The target is CyaY, a bacterial relative of frataxin involved in iron-sulfur cluster assembly, here from Betaproteobacteria. The binding site lies mainly on its beta strands, where small hydrophobic side chains and a tryptophan sit among polar residues, with a short helical segment at one edge.

Target sequence: MQNPIEKIEDSEFKEFANLAIDKVEQALEKLFETTDFDVDTERQGSNVLNIKFPNNTVIVINLQTPLHELWLAAKEGGYHFRWAGTKASPLWLDTKTNEEFFTAVSRHISKQGGVNLTIN

The binder is a nanobody, and its starting sequence is: QVQLQESGGGSVQAGGSLRLSCVASGSISIIFGVDWYRQAPGKQRELVAGIADDGRTYYGDFVKGRFTISRDNAKNTVYLQMDSLKPEDTAVYYCAAFIQSLSGPWRLYWGHGTQVTVSS

Residues are numbered sequentially along each chain, not by an antibody scheme. All structures and binding outcomes here are computed predictions, and none comes from an experiment.

At the start, the binder's CDR1 lays Phe32 on the target around Trp71 and His80. CDR2 reaches the target's Gln64, Pro66, Leu67, Glu69 and His80, while CDR3 covers its Val48, Val58, Val60, Ala73 and Ala74. Each step makes one mutation in the incumbent, the best design so far.

## Step 1: F98L

With F98L, in CDR3, the predicted interaction gains a great deal of strength over the starting design. Phe98 packs on the target's Val48, Val60 and Asn62, whereas Leu98 keeps Val60 and turns to Ala73. The binder's Asp35 also gains a hydrogen bond to the target's Gln64, and its Phe32 reaches Tyr79. The smaller, more flexible leucine may let the surfaces settle together. F98L is carried forward.

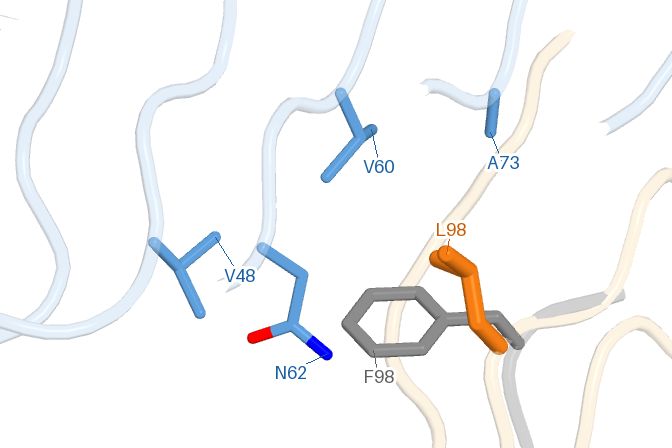
F98L, with the old side chain in gray, the new one in orange, and the target's Val48, Val60, Asn62 and Ala73 in blue. Throughout, dashed lines are the polar contacts of just the one model drawn; only those that persist from model to model count as bonds in the text.

## Step 2: R56H

When R56H is modeled, the complex is greatly destabilized. In CDR2, Arg56 forms a salt bridge with the target's Glu69. Histidine is shorter and mostly uncharged, so it probably cannot replace that pairing, though the variant has no reliable pose to inspect. Arg56 stays.

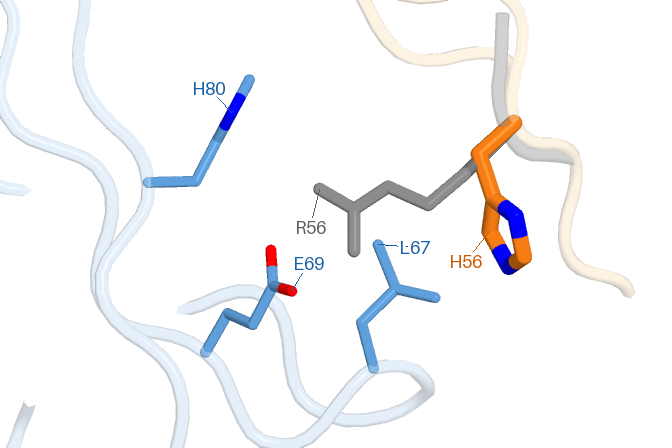
R56H, laid onto the earlier design's pose, with the target's Leu67, Glu69 and His80.

## Step 3: Y58F

Relative to the incumbent, Y58F is predicted to bind far worse. Tyr58, in CDR2, hydrogen bonds to the target's Gln64 and packs on Pro66 and Leu67. Phenylalanine lacks only the hydroxyl, yet no convincing placement of the binder emerges. This suggests that the side chain needs a polar tip, and tyrosine is retained.

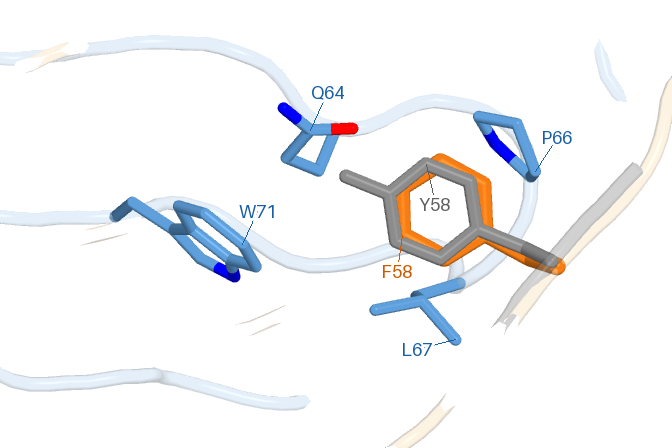
Y58F beside the target's Gln64, Pro66, Leu67 and Trp71.

## Step 4: D53R

Per the model, D53R probably lowers affinity. Asp53, in CDR2, hydrogen bonds to the target's His80, while the long, positive arginine finds no lasting partner. The binder's Gln100 also loses its bond to the backbone of the target's Lys75. Extra packing by the binder's Trp106 on Val58 and Val60 evidently does not compensate, so Asp53 remains.

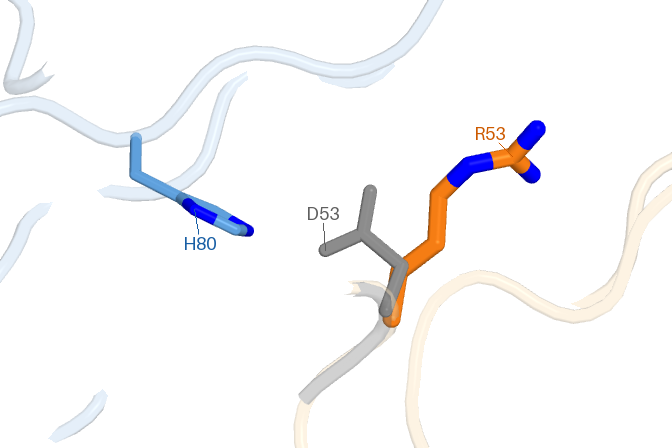
D53R near the target's His80.

## Step 5: L108Y

For L108Y, predicted affinity is greatly improved. Leu108, in CDR3, only grazes the target's Gln44, but Tyr108 packs on Val48, and the binder's Tyr58 adds packing on Gln64. A broad ring covering a hydrophobic side chain plausibly outweighs two losses: the binder's Phe32 leaves Ala73, and its Gln100 leaves the Lys75 backbone. L108Y joins F98L in the incumbent.

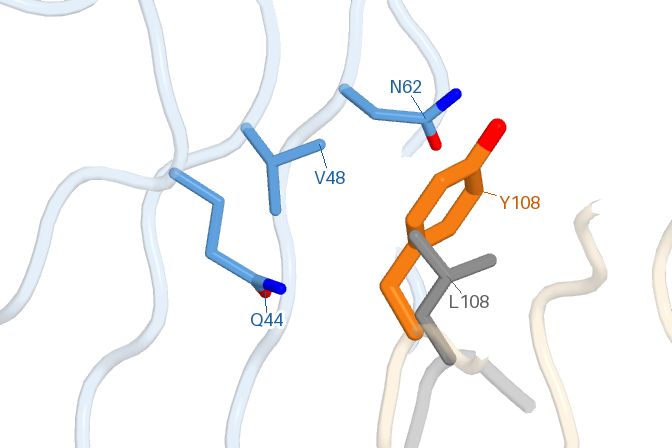
L108Y with the target's Gln44, Val48 and Asn62.

## Step 6: P105V

Built from the incumbent, the P105V variant is the stronger binder in the prediction. Both proline and valine pack on the target's Val58, so the visible difference lies further along CDR3, where the backbone of Tyr108 gains a hydrogen bond to the target's Gln44. Removing proline's backbone constraint may let the loop adjust while keeping its hydrophobic contact. P105V is adopted too.

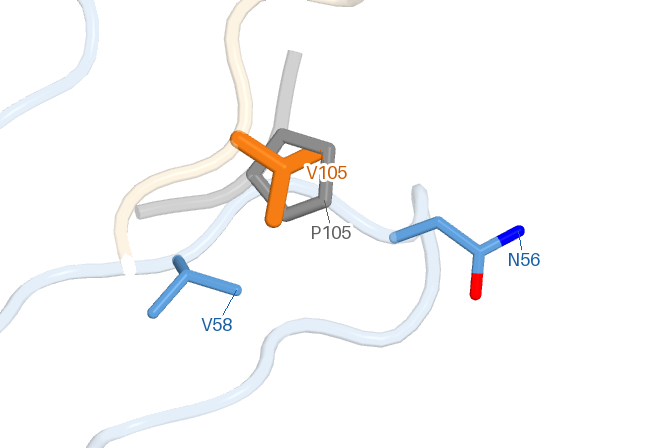
P105V next to the target's Asn56 and Val58.

## Step 7: L98F

The modeled interaction loses much of its strength with L98F, which restores the original residue. Phenylalanine packs on the target's Val60 and Ala73, just as leucine does. However, the binder's Asp35 loses its bond to Gln64, and its Tyr58 stops packing on Gln64 and Trp71, although Gln100 regains the Lys75 backbone. As in step 1, the ring seems to disturb the fit elsewhere. Leu98 stays.

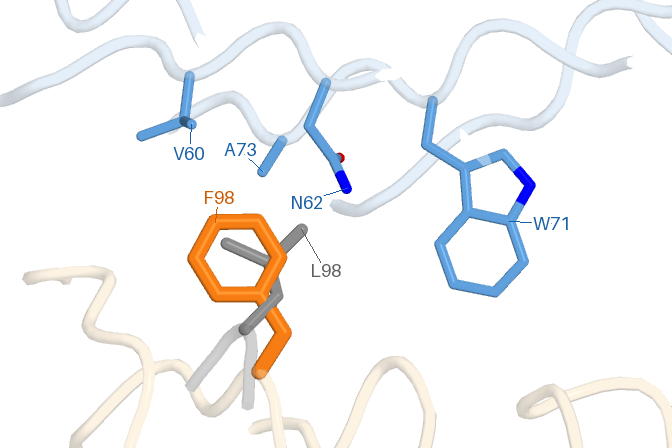
L98F among the target's Val60, Asn62, Trp71 and Ala73.

## Step 8: R56I

Modeling R56I destabilizes the complex. In the incumbent, Arg56 both pairs with the target's Glu69 and hydrogen bonds to His80. Isoleucine can do neither and merely brushes Leu67. Together with R56H, this points to a need for a long, positive side chain, though the contacts do not show why histidine fares worse. Arginine is kept.

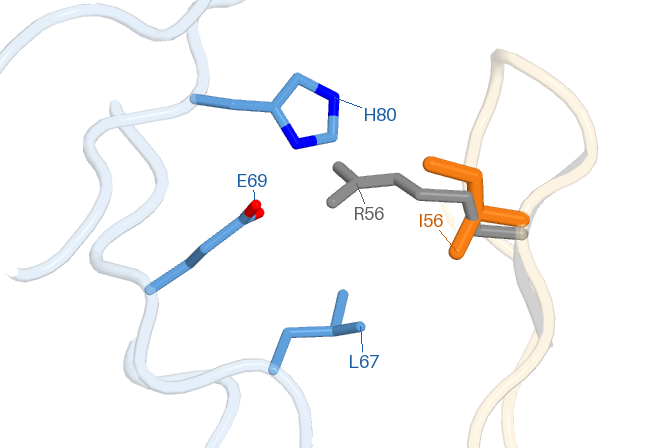
R56I with the target's Leu67, Glu69 and His80.

## Step 9: Y59G

Y59G probably binds about as well as the incumbent, according to the model. This CDR2 position hardly meets the target's Pro66 with either residue, so losing the ring appears to cost little. The neighboring Tyr58 also loses its hydrogen bond to the target's Gln64, a warning that this bond alone may not explain Y58F. The incumbent is unchanged.

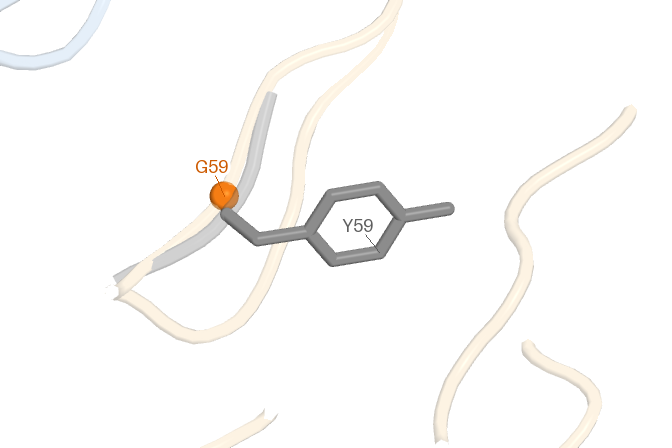
Y59G, with no target residue close enough to be drawn.

## Step 10: W106N

W106N is expected to lower affinity. Trp106, in CDR3, packs on the target's Ala73 and Ala74 and hydrogen bonds to the Ala74 backbone. Asparagine bonds to the backbone of Val58, Ala73 and Ala74 but packs only on Ala73. Meanwhile, the binder's Phe32 trades Trp71, Tyr79 and His80 for Ala73 and Gly77. The added polar contacts apparently cannot replace the lost packing, and Trp106 stays.

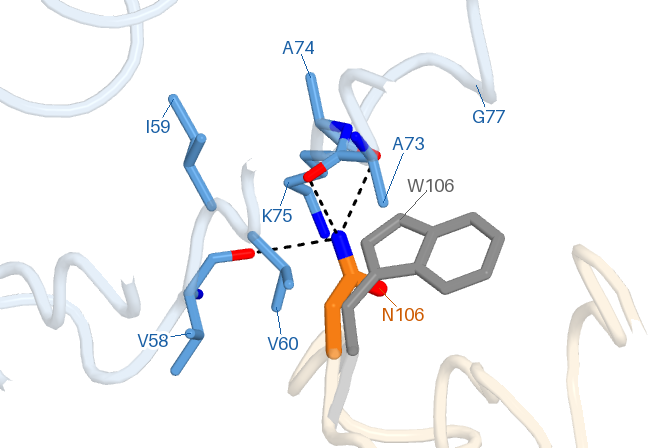
W106N with the target's Val58, Val60, Ala73, Ala74, Lys75 and Gly77.

## Step 11: Y58Q

With Y58Q, computed affinity is compromised. Glutamine keeps the hydrogen bond to the target's Gln64 and the packing on Pro66, but gives up tyrosine's packing on Gln64, Leu67 and Trp71. Relieving a like-charge approach between the binder's Asp61 and the target's Asp10 does not rescue it. Read with Y58F, this suggests that both ring and polar tip matter. Tyr58 remains.

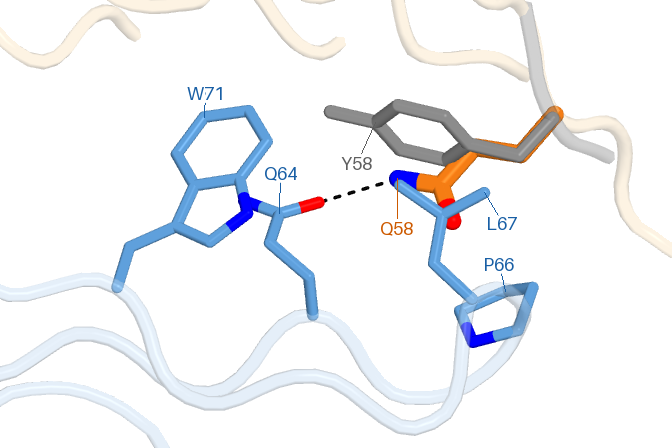
Y58Q beside the target's Gln64, Pro66, Leu67 and Trp71.

## Step 12: Y108R

The Y108R variant is predicted to be much the weaker binder. Arginine gives up tyrosine's packing on the target's Val48 and its backbone bond to Gln44, and only skims Asn62. The binder's Asp35 loses Gln64, and its Tyr58 loses packing on Gln64 and Trp71, despite gains by Phe32 and Gln100. A flexible, charged side chain seems a poor cover for valine, so Tyr108 is retained.

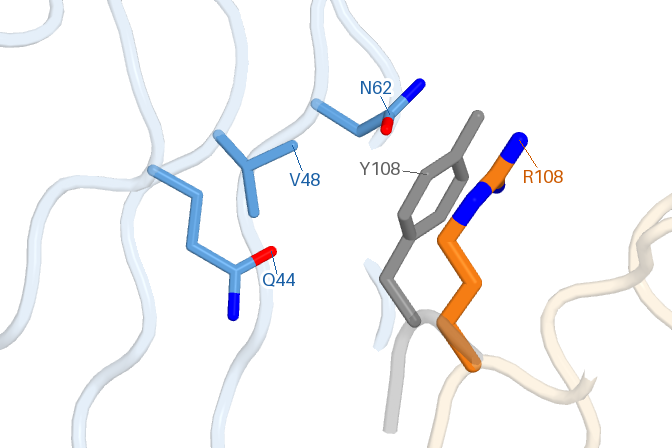
Y108R with the target's Gln44, Val48 and Asn62.

## Step 13: L98I

The predicted interaction loses strength with L98I. Isoleucine keeps the target's Val60 but exchanges Ala73 for Asn62, while the binder's Phe32 picks up Ala73 and its Tyr108 packs on Gln44. The two isomers are the same size, so shape probably matters here: branching nearer the backbone may spoil the fit. Leucine stays.

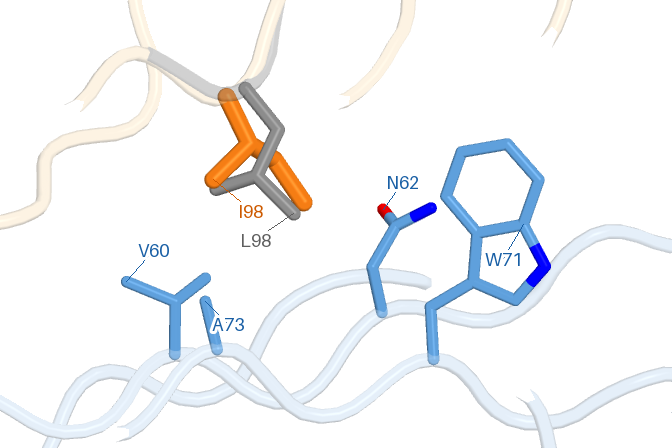
L98I among the target's Val60, Asn62, Trp71 and Ala73.

## Step 14: D53E

When D53E is modeled, the stability of the complex is essentially unaffected. Glutamate hydrogen bonds to the target's His80 as aspartate does. Set against D53R, this suggests that the carboxylate matters more than its exact reach. With no clear gain, the incumbent keeps Asp53.

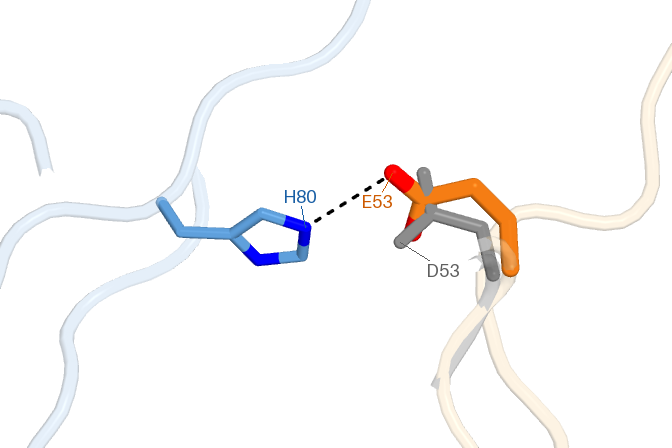
D53E near the target's His80.

## Step 15: W106L

Relative to the incumbent, W106L is expected to bind far worse. Leucine has neither tryptophan's broad face for the target's Ala73 and Ala74 nor a side-chain donor for the Ala74 backbone. The pose is too uncertain for its contacts to be read, but hydrophobicity alone looks insufficient. The mutation is dropped.

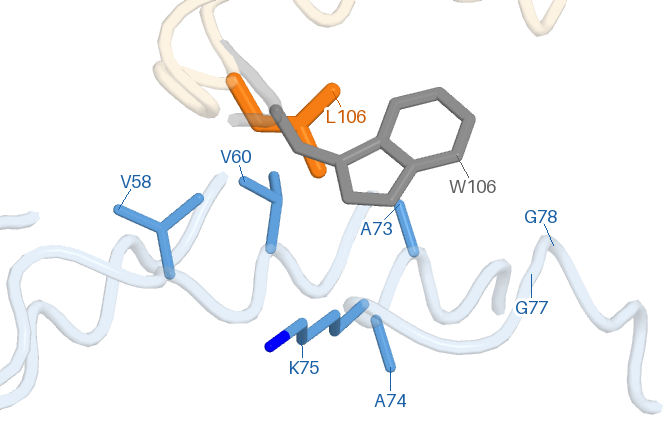
W106L with the target's Val58, Val60, Ala73, Ala74, Lys75, Gly77 and Gly78.

## Step 16: W106Y

Per the model, W106Y probably lowers affinity sharply. Tyrosine still packs on the target's Ala73 and Ala74 but misses the backbone hydrogen bond, and the binder's Tyr58 loses its contact with Trp71. Asparagine, which keeps that bond, suffers less than leucine or tyrosine, so a well-placed donor may matter even more than bulk. Trp106 offers both and stays.

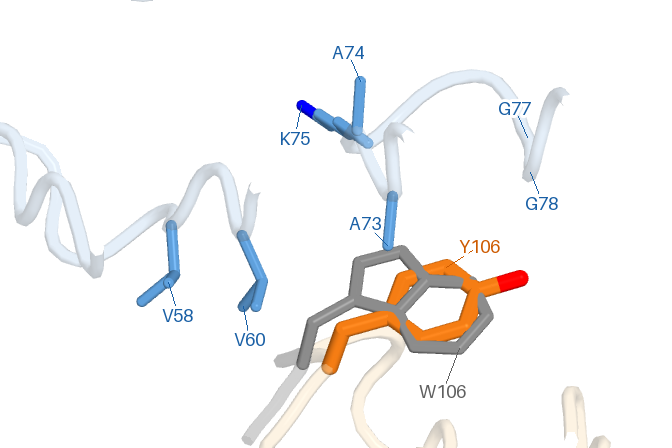
W106Y with the target's Val58, Val60, Ala73, Ala74, Lys75, Gly77 and Gly78.

## The resulting design

The best design overall is F98L/P105V/L108Y, with all three mutations in CDR3. It is predicted to bind far better than the start, and its interface is modeled with confidence.

Final sequence: QVQLQESGGGSVQAGGSLRLSCVASGSISIIFGVDWYRQAPGKQRELVAGIADDGRTYYGDFVKGRFTISRDNAKNTVYLQMDSLKPEDTAVYYCAALIQSLSGVWRYYWGHGTQVTVSS

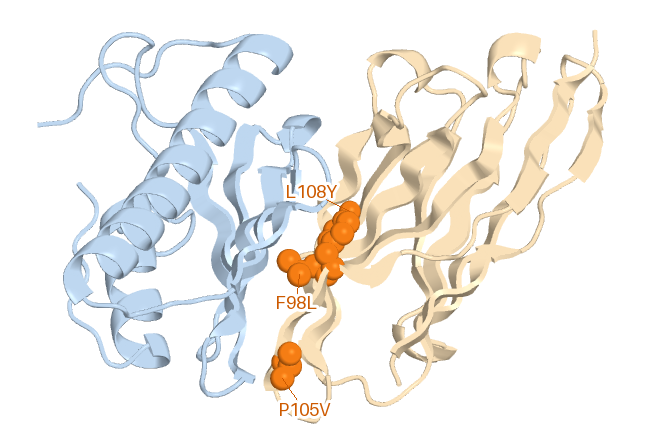
The whole final complex, with the target in pale blue, the binder in pale orange, and the side chains that differ from the start as orange spheres.

## What this target wants

In CDR3, the predictions favor well-shaped cover for the target's small hydrophobic residues: Leu98 on Val60 and Ala73, Val105 on Val58, and Tyr108 on Val48. Position 106 does best with tryptophan, which packs on Ala73 and Ala74 while bonding to the target's backbone.

In CDR2, they favor an acid at 53 for the target's His80, arginine at 56 for Glu69, and tyrosine at 58 for the patch around Gln64, Pro66 and Leu67. Position 59 appears to contribute little. The binder's Phe32 and Asp35 also sit in the interface, against the Trp71 region and Gln64 respectively, but are never mutated, so their needs are untested.

The predictions argue against phenylalanine or isoleucine at 98, proline at 105, arginine at 53 or 108, and losing the positive charge at 56. They also disfavor replacements at 58 or 106 that offer only part of the original's packing and hydrogen bonding, however conservative those replacements look.